User: How can an antibody grip a site that mixes positively charged helices with exposed strand backbone and nonpolar patches? The target is universal stress protein UspA from Rhodobacterales.

Target: MFKSILLALDINDPDGAVRCTKAAVEMVTSQGASLHILNVVPDDGMAIVSASLKADHNETAVEASRAALRAWAQSNVPPELGPQLHVARGKIYDQILKTARKLNVDAIVVGAHNPELKDYLLGSNAARVARHAKQSVFVIR

Starting Fv: VH: EVQLVESGGGLVQPGGSLRLSCAASGFTLSSGRMNWVRQAPGKGLEWVSWIFFGGSNSYYADSVKGRFTISRDNAKNSLSLQMNSLRDEDTAVYYCARQDAWQVDNGLDVWGQGTTVTVSS VL: DIQMTQSPSSVSASVGDRVTITCRASQGIDDDLAWYQQKPGKAPKFLIYAASKLASGVPSRFSGSGSGTDFTLTISSLQPEDFATYYCLQDFGQPLTFGGGTKVEIK

Predicted starting complex, target first:
Amino acid sequence: MFKSILLALDINDPDGAVRCTKAAVEMVTSQGASLHILNVVPDDGMAIVSASLKADHNETAVEASRAALRAWAQSNVPPELGPQLHVARGKIYDQILKTARKLNVDAIVVGAHNPELKDYLLGSNAARVARHAKQSVFVIR
Amino acid sequence: EVQLVESGGGLVQPGGSLRLSCAASGFTLSSGRMNWVRQAPGKGLEWVSWIFFGGSNSYYADSVKGRFTISRDNAKNSLSLQMNSLRDEDTAVYYCARQDAWQVDNGLDVWGQGTTVTVSS
Amino acid sequence: DIQMTQSPSSVSASVGDRVTITCRASQGIDDDLAWYQQKPGKAPKFLIYAASKLASGVPSRFSGSGSGTDFTLTISSLQPEDFATYYCLQDFGQPLTFGGGTKVEIK
């Protein structure tokens, strides 16, 4: 069904990240699909950092994200799947949509959870991705 | 130093085949997206194909789809382009170019010097 | 396919001049636009990505702006080594497409 899948991780939500990763691995394994994994460094955090720090500290946040994503994949994804790892900076939903388009994936896996919302409510990034994506979107609760 | 070196260009008759290679040094082709871009004599740049080095995901320009096959050889740290059913309009300098997968918004940041393919009777 | 229209096709300028090159996309491409410099017989050189971000080692006299459909490359004070052909590239959608190029010539 799907040949290429984008998993969008929020590494700051480890429980959601585990559930999303498990779902994506099962989909990739069952269909022989390729796996891409994306972590987005939000602009909101970088705007605060920019106000108090020099531009070279912004590169440190991206480097930390790369290290965290590599460690995540080593711990949570079977190595034979050969996942492609990506980091982007900006608005989370926008970077997910952009990455999906540029990588030509046919499905996106995102988490539904926002800890500031009631359990049944969809977080704003997942809602925007589902509304605007041309690809199939799997929202993992 | 990060470098890309193309090889395998030459003269070939219409309908013939040719295989281009692109060797990478100073970095490992273990992830990321690699591209072929061509430039006909006196003309602009035309994107040909890309492939991810970690999976089988690839894409082709309509002008070459079904005739060209992009592939990778991780053991040799290289990229290949198999060109079949060559036409006069495939005459060009062929470049390989890297796109860093860690920054999806990044452009084609490293280019080879090109290899020339001439298709003529 | 997304068509990229570059203008002008050529420009004659003197050292020290400000040069502006435009690129227009046939549909919105957000900021997924890069700029390249190419001298005769050489491979293209990476200048700008994400419409406005300078590639490593590129002089600050180069700048890019725009989003959506209209994009601009500016050379604030033209130097002798800047005489070349410039190309834009969109990576918003498949296939990737280049603009037709703008040749910057010495006046």
């Amino acid at each position: 069904m799907f040949k290429s899948i984008l998993l969008a991780l929020d590494i700051n939500d480890p429980d959601g990240a585990v559930r999303c990763t498990k779902a994506a691995v099962e989909m990739v394994t069952s269909q022989g699909a390729s796996l891409h994994i994306l972590n987005v460094v939000p602009d909101d955090g970088m705007a605060i950092v920019s106000a108090s720090l020099k531009a070279d500290h912004n590169e440190t946040a991206v480097e930390a994200s790369r290290a965290a994503l590599r460690a995540w994949a080593q711990s949570n994804v079977p190595p034979e799947l050969g996942p492609q790892l990506h980091v982007a900076r900006g608005k989370i939903y926008d970077q997910i949509l952009k990455t999906a388009r540029k990588l030509n994936v046919d499905a996106i896996v995102v988490g539904a959870h926002n800890p500031e919302l009631k359990d049944y409510l969809l977080g704003s990034n997942a809602a925007r991705v589902a509304r605007h994506a041309k690809q199939s979107v799997f929202v993992i609760r | 130093e990060v470098q890309l070196v193309e090889s395998g260009g030459g003269l070939v008759q219409p309908g013939g085949s040719l295989r281009l290679s692109c060797a990478a040094s100073g970095f490992t082709l273990s992830s990321g997206r690699m591209n072929w871009v061509r430039q006909a004599p006196g003309k602009g740049l035309e994107w040909v194909s890309w492939i991810f080095f970690g999976g089988s995901n690839s894409y082709y320009a309509d002008s070459v789809k079904g005739r060209f096959t992009i592939s990778r050889d991780n053991a040799k740290n290289s990229l290949s382009l198999q060109m079949n059913s060559l036409r006069d309009e495939d005459t060009a300098v062929y470049y390989c170019a890297r796109q860093d997968a860690w920054q999806v918004d990044n452009g084609l940041d490293v280019w080879g010097q090109g290899t020339t393919v001439t298709v003529s009777s | 396919d997304i068509q990229m229209t570059q203008s002008p096709s050529s420009v004659s300028a003197s050292v020290g001049d400000r040069v502006t090159i435009t690129c227009r996309a046939s549909q919105g491409i957000d900021d997924d636009l890069a700029w390249y410099q190419q001298k005769p017989g050489k491979a293209p050189k990476f200048l700008i990505y994400a419409a406005s971000k300078l590639a490593s080692g590129v002089p600050s006299r180069f700048s890019g702006s725009g989003s959506g459909t209209d994009f601009t490359l500016t050379i604030s004070s033209l130097q002798p080594e800047d005489f070349a052909t410039y190309y834009c590239l969109q990576d918003f959608g498949q296939p990737l497409t280049f603009g037709g190029g703008t040749k910057v010539e010495i006046k």

Advisor: It has to balance charge pairing, hydrogen bonding and packing. All structures and outcomes here are computed predictions, not measurements. Binder residues carry HC or LC for heavy or light chain, unprefixed residues are the target's, and numbering is sequential along each chain.

User: Suppose the first trial changes HC glycine 54 to tyrosine and LC aspartate 91 to glutamine. Is the binder poorer or better?

Advisor: Poorer, by prediction, so the start remains the parent sequence. Glutamine cannot keep the LC Asp91 salt bridge to Lys102, while HC Gly54 only grazes Gly82 and Gln84. Lost charge may matter, but no reliable pose emerges.

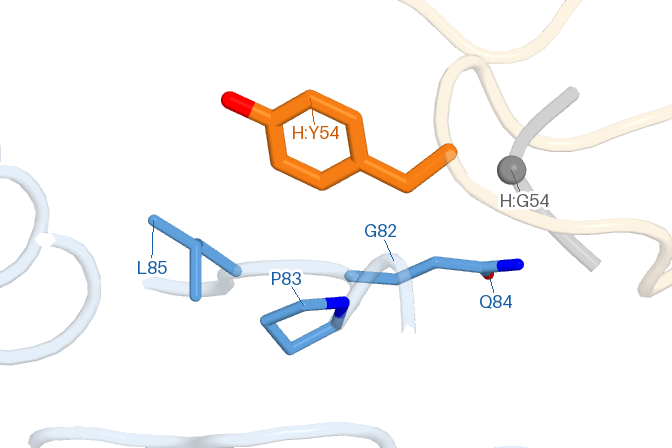
HC glycine 54 to tyrosine near Gly82 and Gln84, with old side chains gray, new ones orange and target residues blue. These views use one predicted model apiece and draw its polar contacts as dashes; the discussion ignores those that don't recur across predictions.

User: What does HC glycine 32 to phenylalanine do to binding?

Advisor: It weakens predicted binding. The glycine has no stable target contact and the variant's placement is uncertain, so contacts offer no explanation.

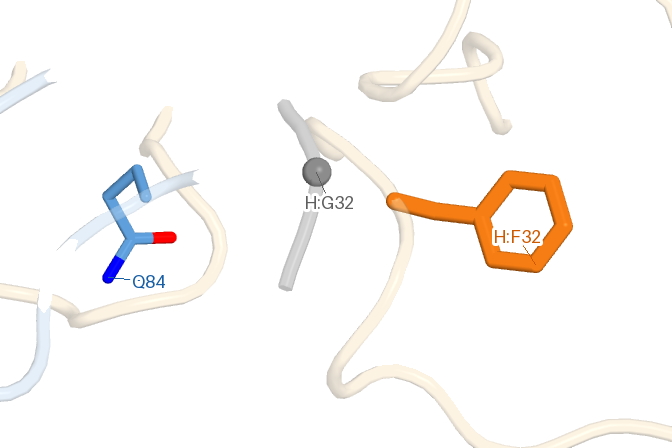
HC glycine 32 to phenylalanine near Gln84.

User: How is recognition affected by HC arginine 33 to leucine, HC phenylalanine 53 to tyrosine and LC aspartate 91 to asparagine?

Advisor: Predicted recognition suffers, with no dependable pose. In the parent sequence, HC Phe53 bonds to Gln84 through its backbone, HC Arg33 hydrogen-bonds to the Lys102 backbone, and LC Asp91 pairs with that lysine's charge. Losing two Lys102 partners is a plausible cause.

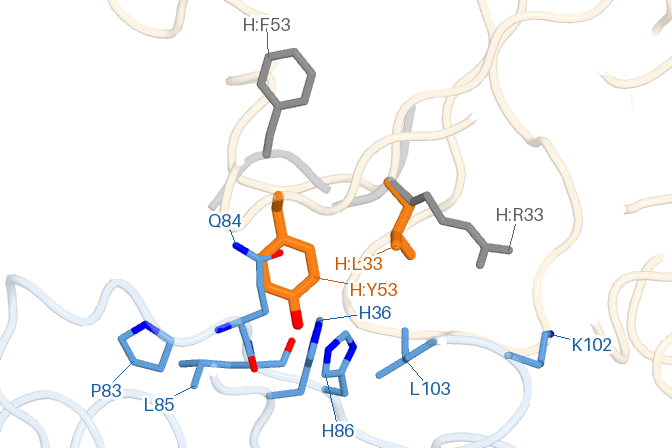
HC phenylalanine 53 to tyrosine and arginine 33 to leucine, overlaid on the earlier pose near Gln84 and Lys102.

User: What is the net effect of HC glycine 32 to proline, HC tyrosine 59 to phenylalanine and LC aspartate 30 to tyrosine?

Advisor: A net loss in modelled binding. Beforehand, HC Gly32 lacks a steady contact, HC Tyr59 rests against Asn104, and LC Asp30 lies near the like-charged Asp94. The variant has no trustworthy pose, leaving the cause open.

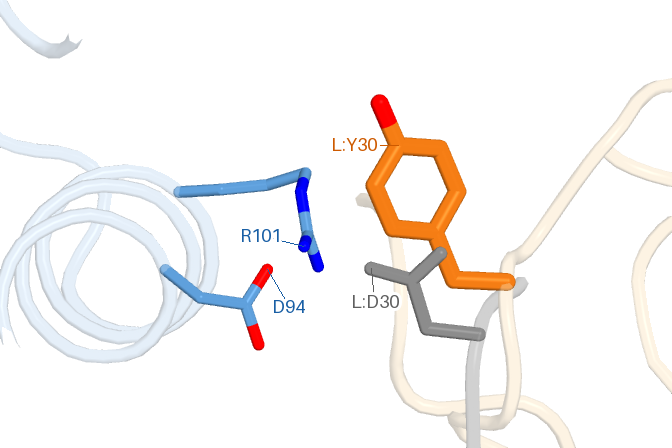
LC aspartate 30 to tyrosine near Asp94 and Arg101.

User: Would HC glycine 54 to lysine be worth keeping?

Advisor: Yes, predicted binding improves, and it enters the parent sequence. The glycine skims Gly82 and Gln84, and the lysine finds no lasting partner, but neighbouring HC Phe53 now packs against both. The benefit may come through loop shape.

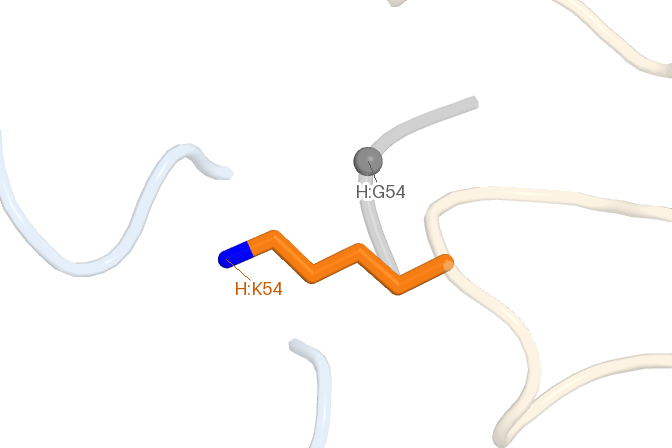
HC glycine 54 to lysine, with the old binder overlaid on the new pose and no target residue close enough to draw.

User: Suppose we change HC tryptophan 102 to glutamate, HC glutamine 103 to leucine and LC aspartate 91 to tyrosine. Poorer or better?

Advisor: Far poorer, by prediction, with no reliable pose. The tryptophan's packing against Arg66, Arg70, Leu85 and Val87 is given up along with a Lys102 salt bridge, while HC Gln103 has only light contacts to lose. Removing two anchors together probably hurts.

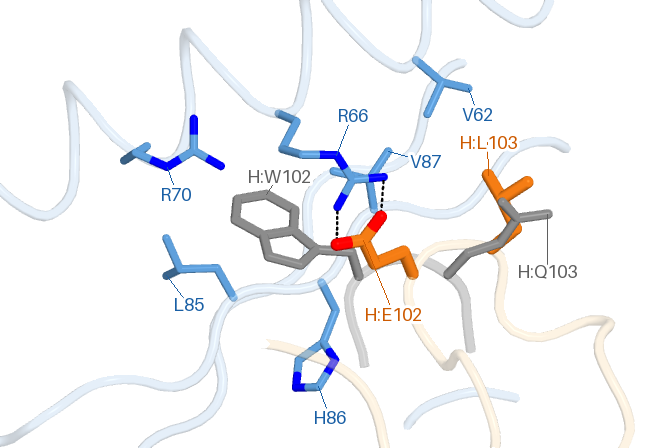
HC tryptophan 102 to glutamate and glutamine 103 to leucine near Arg66, Arg70 and Val87.

User: What do HC phenylalanine 52 to tyrosine and LC phenylalanine 92 to tyrosine do?

Advisor: They strengthen predicted binding, and both carry forward. HC Tyr52 still lies against His36, Gln84 and Leu103, though no longer His86. LC Tyr92 retains the packing and backbone hydrogen bond with Arg101. Neither hydroxyl shows a new bond, so the gain is unexplained.

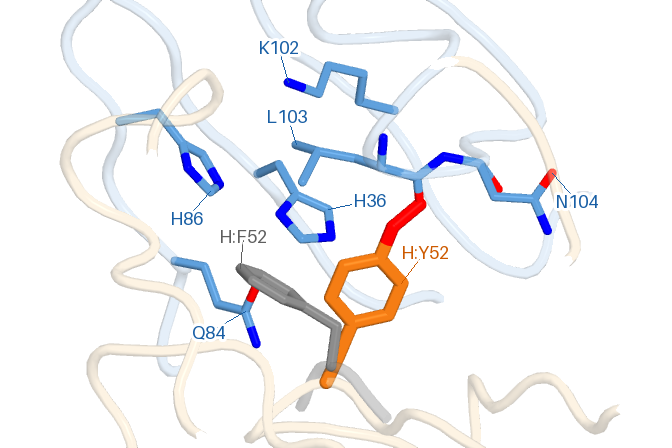
HC phenylalanine 52 to tyrosine near His36, Gln84 and Leu103.

User: I wonder how recognition responds to HC lysine 54 to arginine, serine 56 to glycine and tryptophan 102 to glutamate.

Advisor: Predicted recognition is essentially the same, so the parent sequence stays. HC Glu102 trades ring packing for salt bridges with Arg66 and Arg70, keeping the backbone bond to Val87. Where the lysine brushes Ser34, HC Arg54 bonds to the Pro83 backbone and leans on Gln84. HC position 56 has no steady contact either way.

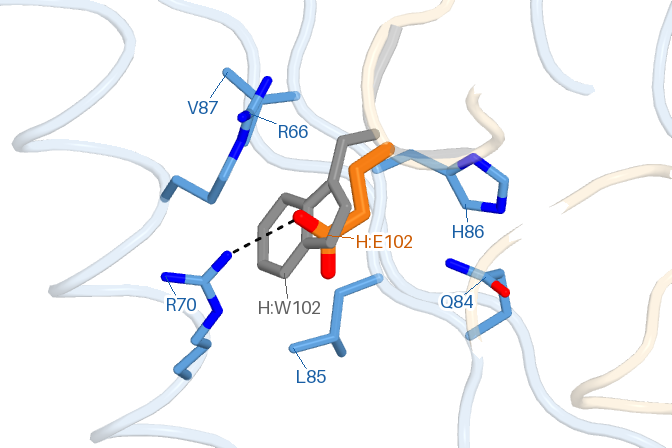
HC tryptophan 102 to glutamate near Arg66, Arg70 and Val87.

User: What is the net effect of HC aspartate 100 to alanine, HC glutamine 103 to leucine and LC aspartate 30 to lysine?

Advisor: A large predicted loss. Both original HC residues touch Arg66 lightly, while LC Asp30 forms a salt bridge with Arg101 in the parent sequence. Lysine there could repel the arginine, though no reliable pose confirms it.

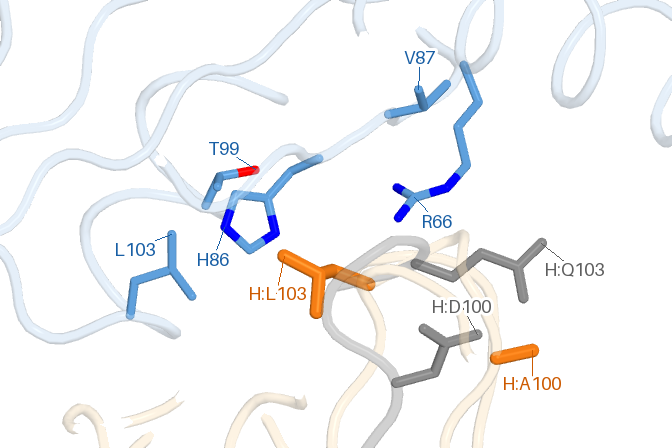
HC glutamine 103 to leucine and aspartate 100 to alanine near Arg66 and Val87.

User: Would HC tryptophan 102 to glutamate alone be worth keeping?

Advisor: No, predicted binding declines. Glutamate pairs with Arg66, but the broad packing and Val87 backbone bond disappear. Charge apparently cannot replace the ring, which suggests that the substitutions at HC 54 and 56 offset its cost in the earlier trial.

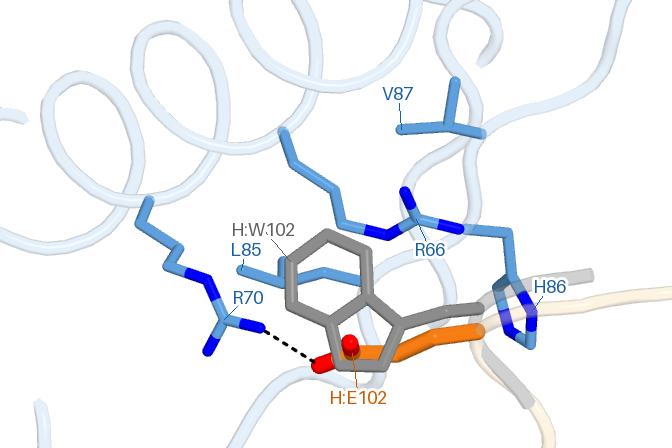
HC tryptophan 102 to glutamate near Arg66, Leu85 and Val87.

User: Suppose we change HC tyrosine 52 to isoleucine. Poorer or better?

Advisor: Poorer, by prediction. The smaller side chain keeps Leu103 but loses His36 and Gln84, and HC Val104 loses its backbone bond to Lys102. With these neighbours, isoleucine seems to cover less of the site.

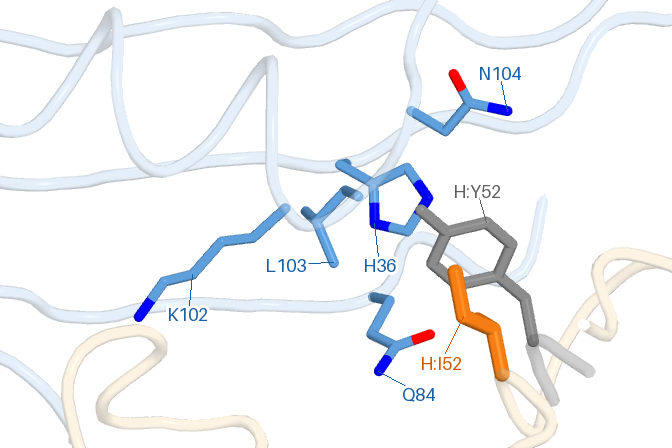
HC tyrosine 52 to isoleucine near His36, Gln84 and Leu103.

User: What do HC tyrosine 52 to lysine and LC lysine 53 to glutamine do?

Advisor: They weaken predicted binding. LC Gln53 removes a positive charge near Arg89, but HC Lys52 keeps none of the tyrosine's packing. The pose shifts, and HC Arg33 loses its bond to Lys102. A charged side chain probably suits the Leu103 patch poorly.

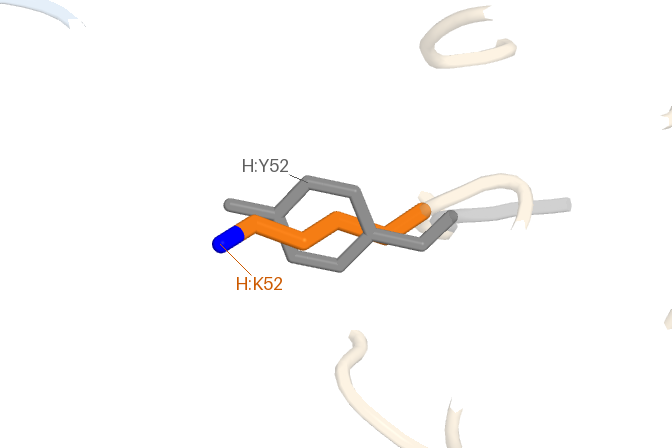
HC tyrosine 52 to lysine, with the old binder overlaid on the new pose and no target residue close enough to draw.

User: How is recognition affected by HC tyrosine 52 to isoleucine, phenylalanine 53 to glycine and valine 104 to isoleucine?

Advisor: Predicted recognition improves, and all three join the parent sequence. HC Ile52 now reaches His36 and Gln84, HC Gly53 swaps packing for a backbone bond to Gln84, and HC Trp50 gains Leu103. HC Ile104 packs against Lys102 and Leu103, giving up His86, Thr99 and a backbone bond. Since HC Ile52 alone does worse, its fit appears to depend on its companions.

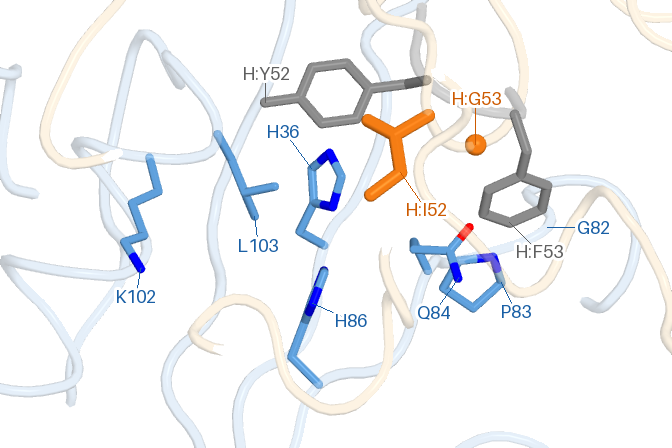
HC tyrosine 52 to isoleucine and phenylalanine 53 to glycine near His36 and Gln84.

User: What is the net effect of HC tyrosine 59 to aspartate?

Advisor: A large loss in predicted binding. Packing against Asn104 vanishes, HC Trp50 loses Leu103, HC Ile52 loses Gln84, and HC Gln103 loses its Arg66 bond. An unpartnered carboxylate may unsettle the surrounding interface.

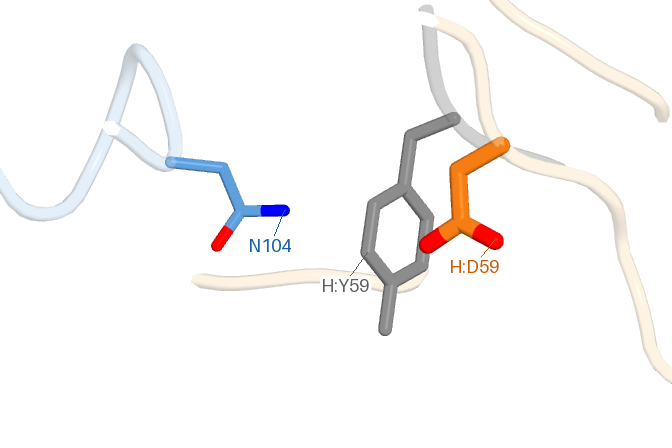
HC tyrosine 59 to aspartate near Asn104.

User: Would HC glycine 32 to tyrosine with HC tyrosine 59 to threonine be worth keeping?

Advisor: Yes, predicted binding improves greatly, and both are kept. HC position 32 still has no steady contact, and HC Thr59 only grazes Asn104. Elsewhere, HC Trp102 gains His86, and hydrogen bonds involving backbone link LC Asp91 to Lys102 and LC Gln94 to Arg101. The effect looks indirect, and neither substitution can be credited alone.

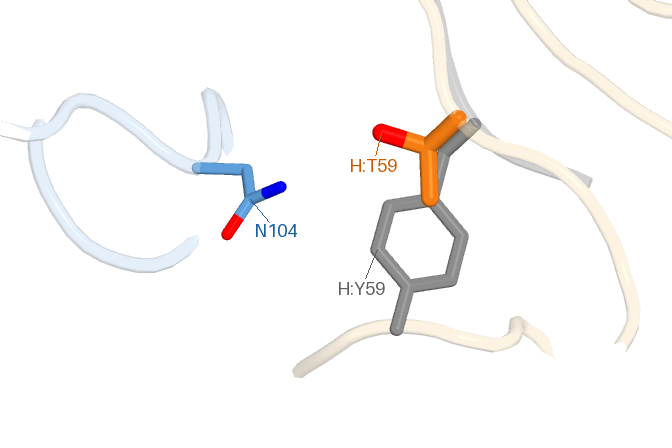
HC tyrosine 59 to threonine near Asn104.

User: Suppose we change HC asparagine 57 to tryptophan and HC alanine 101 to histidine. Poorer or better?

Advisor: Far poorer, by prediction, so neither is kept. HC Trp57 exchanges hydrogen bonds to Ser4 and His36 for packing against Lys3 and Ser4 and a bond to the Leu103 backbone. HC His101 contacts Gln84 and His86 but loses the backbone bond to His86. The added bulk may displace better-placed hydrogen bonds.

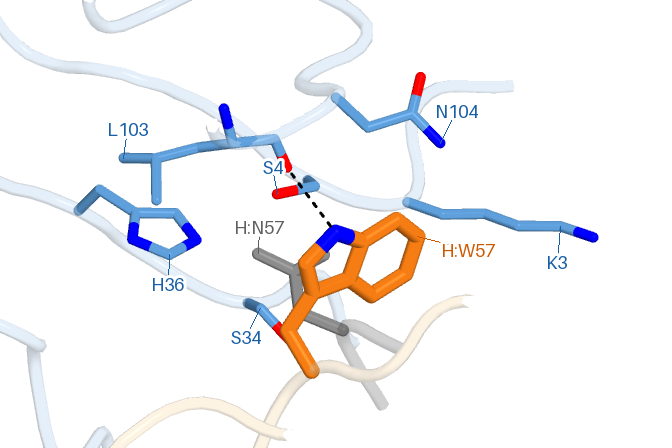
HC asparagine 57 to tryptophan near Lys3, Ser4 and His36.

User: Which design comes out best?

Advisor: The one carrying HC Tyr32, Ile52, Gly53, Lys54, Thr59 and Ile104 with LC Tyr92. It is predicted to bind far better than the start, with a confidently modelled interface.

Final Fv: VH: EVQLVESGGGLVQPGGSLRLSCAASGFTLSSYRMNWVRQAPGKGLEWVSWIIGKGSNSTYADSVKGRFTISRDNAKNSLSLQMNSLRDEDTAVYYCARQDAWQIDNGLDVWGQGTTVTVSS VL: DIQMTQSPSSVSASVGDRVTITCRASQGIDDDLAWYQQKPGKAPKFLIYAASKLASGVPSRFSGSGSGTDFTLTISSLQPEDFATYYCLQDYGQPLTFGGGTKVEIK

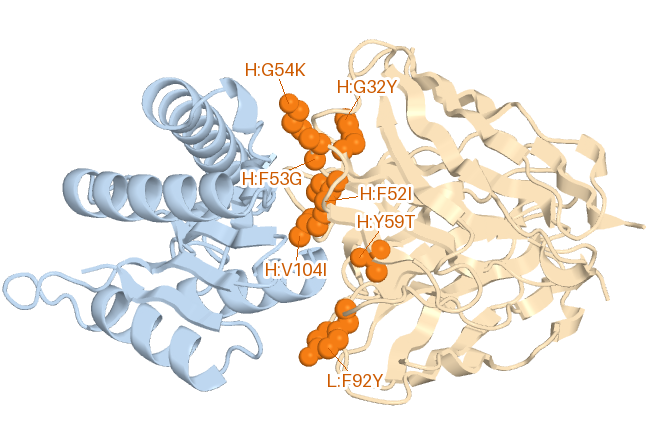
The final complex, with the target pale blue, the binder pale orange and side chains that differ from the start as orange spheres.

User: What does this target want from a binder?

Advisor: The predictions favor carboxylates at LC 31, 32 and 91 facing the basic helix bearing Lys98, Arg101 and Lys102. An aromatic ring at LC 92 covers Arg101, while HC Arg33 and LC Gln94 bond to that helix's backbone. They also favor tryptophan at HC 102, spanning Arg66 and the Leu85 to Val87 strand, and nonpolar packing from HC 50, 52 and 104 around His36 and Leu103, chosen together with neighbouring residues.

They disfavor aspartate at HC 59 and glutamate alone at HC 102. On the less direct evidence of combined substitutions, they also argue against removing LC Asp91, placing lysine at LC 30 or HC 52, and enlarging HC Asn57 and HC Ala101 together.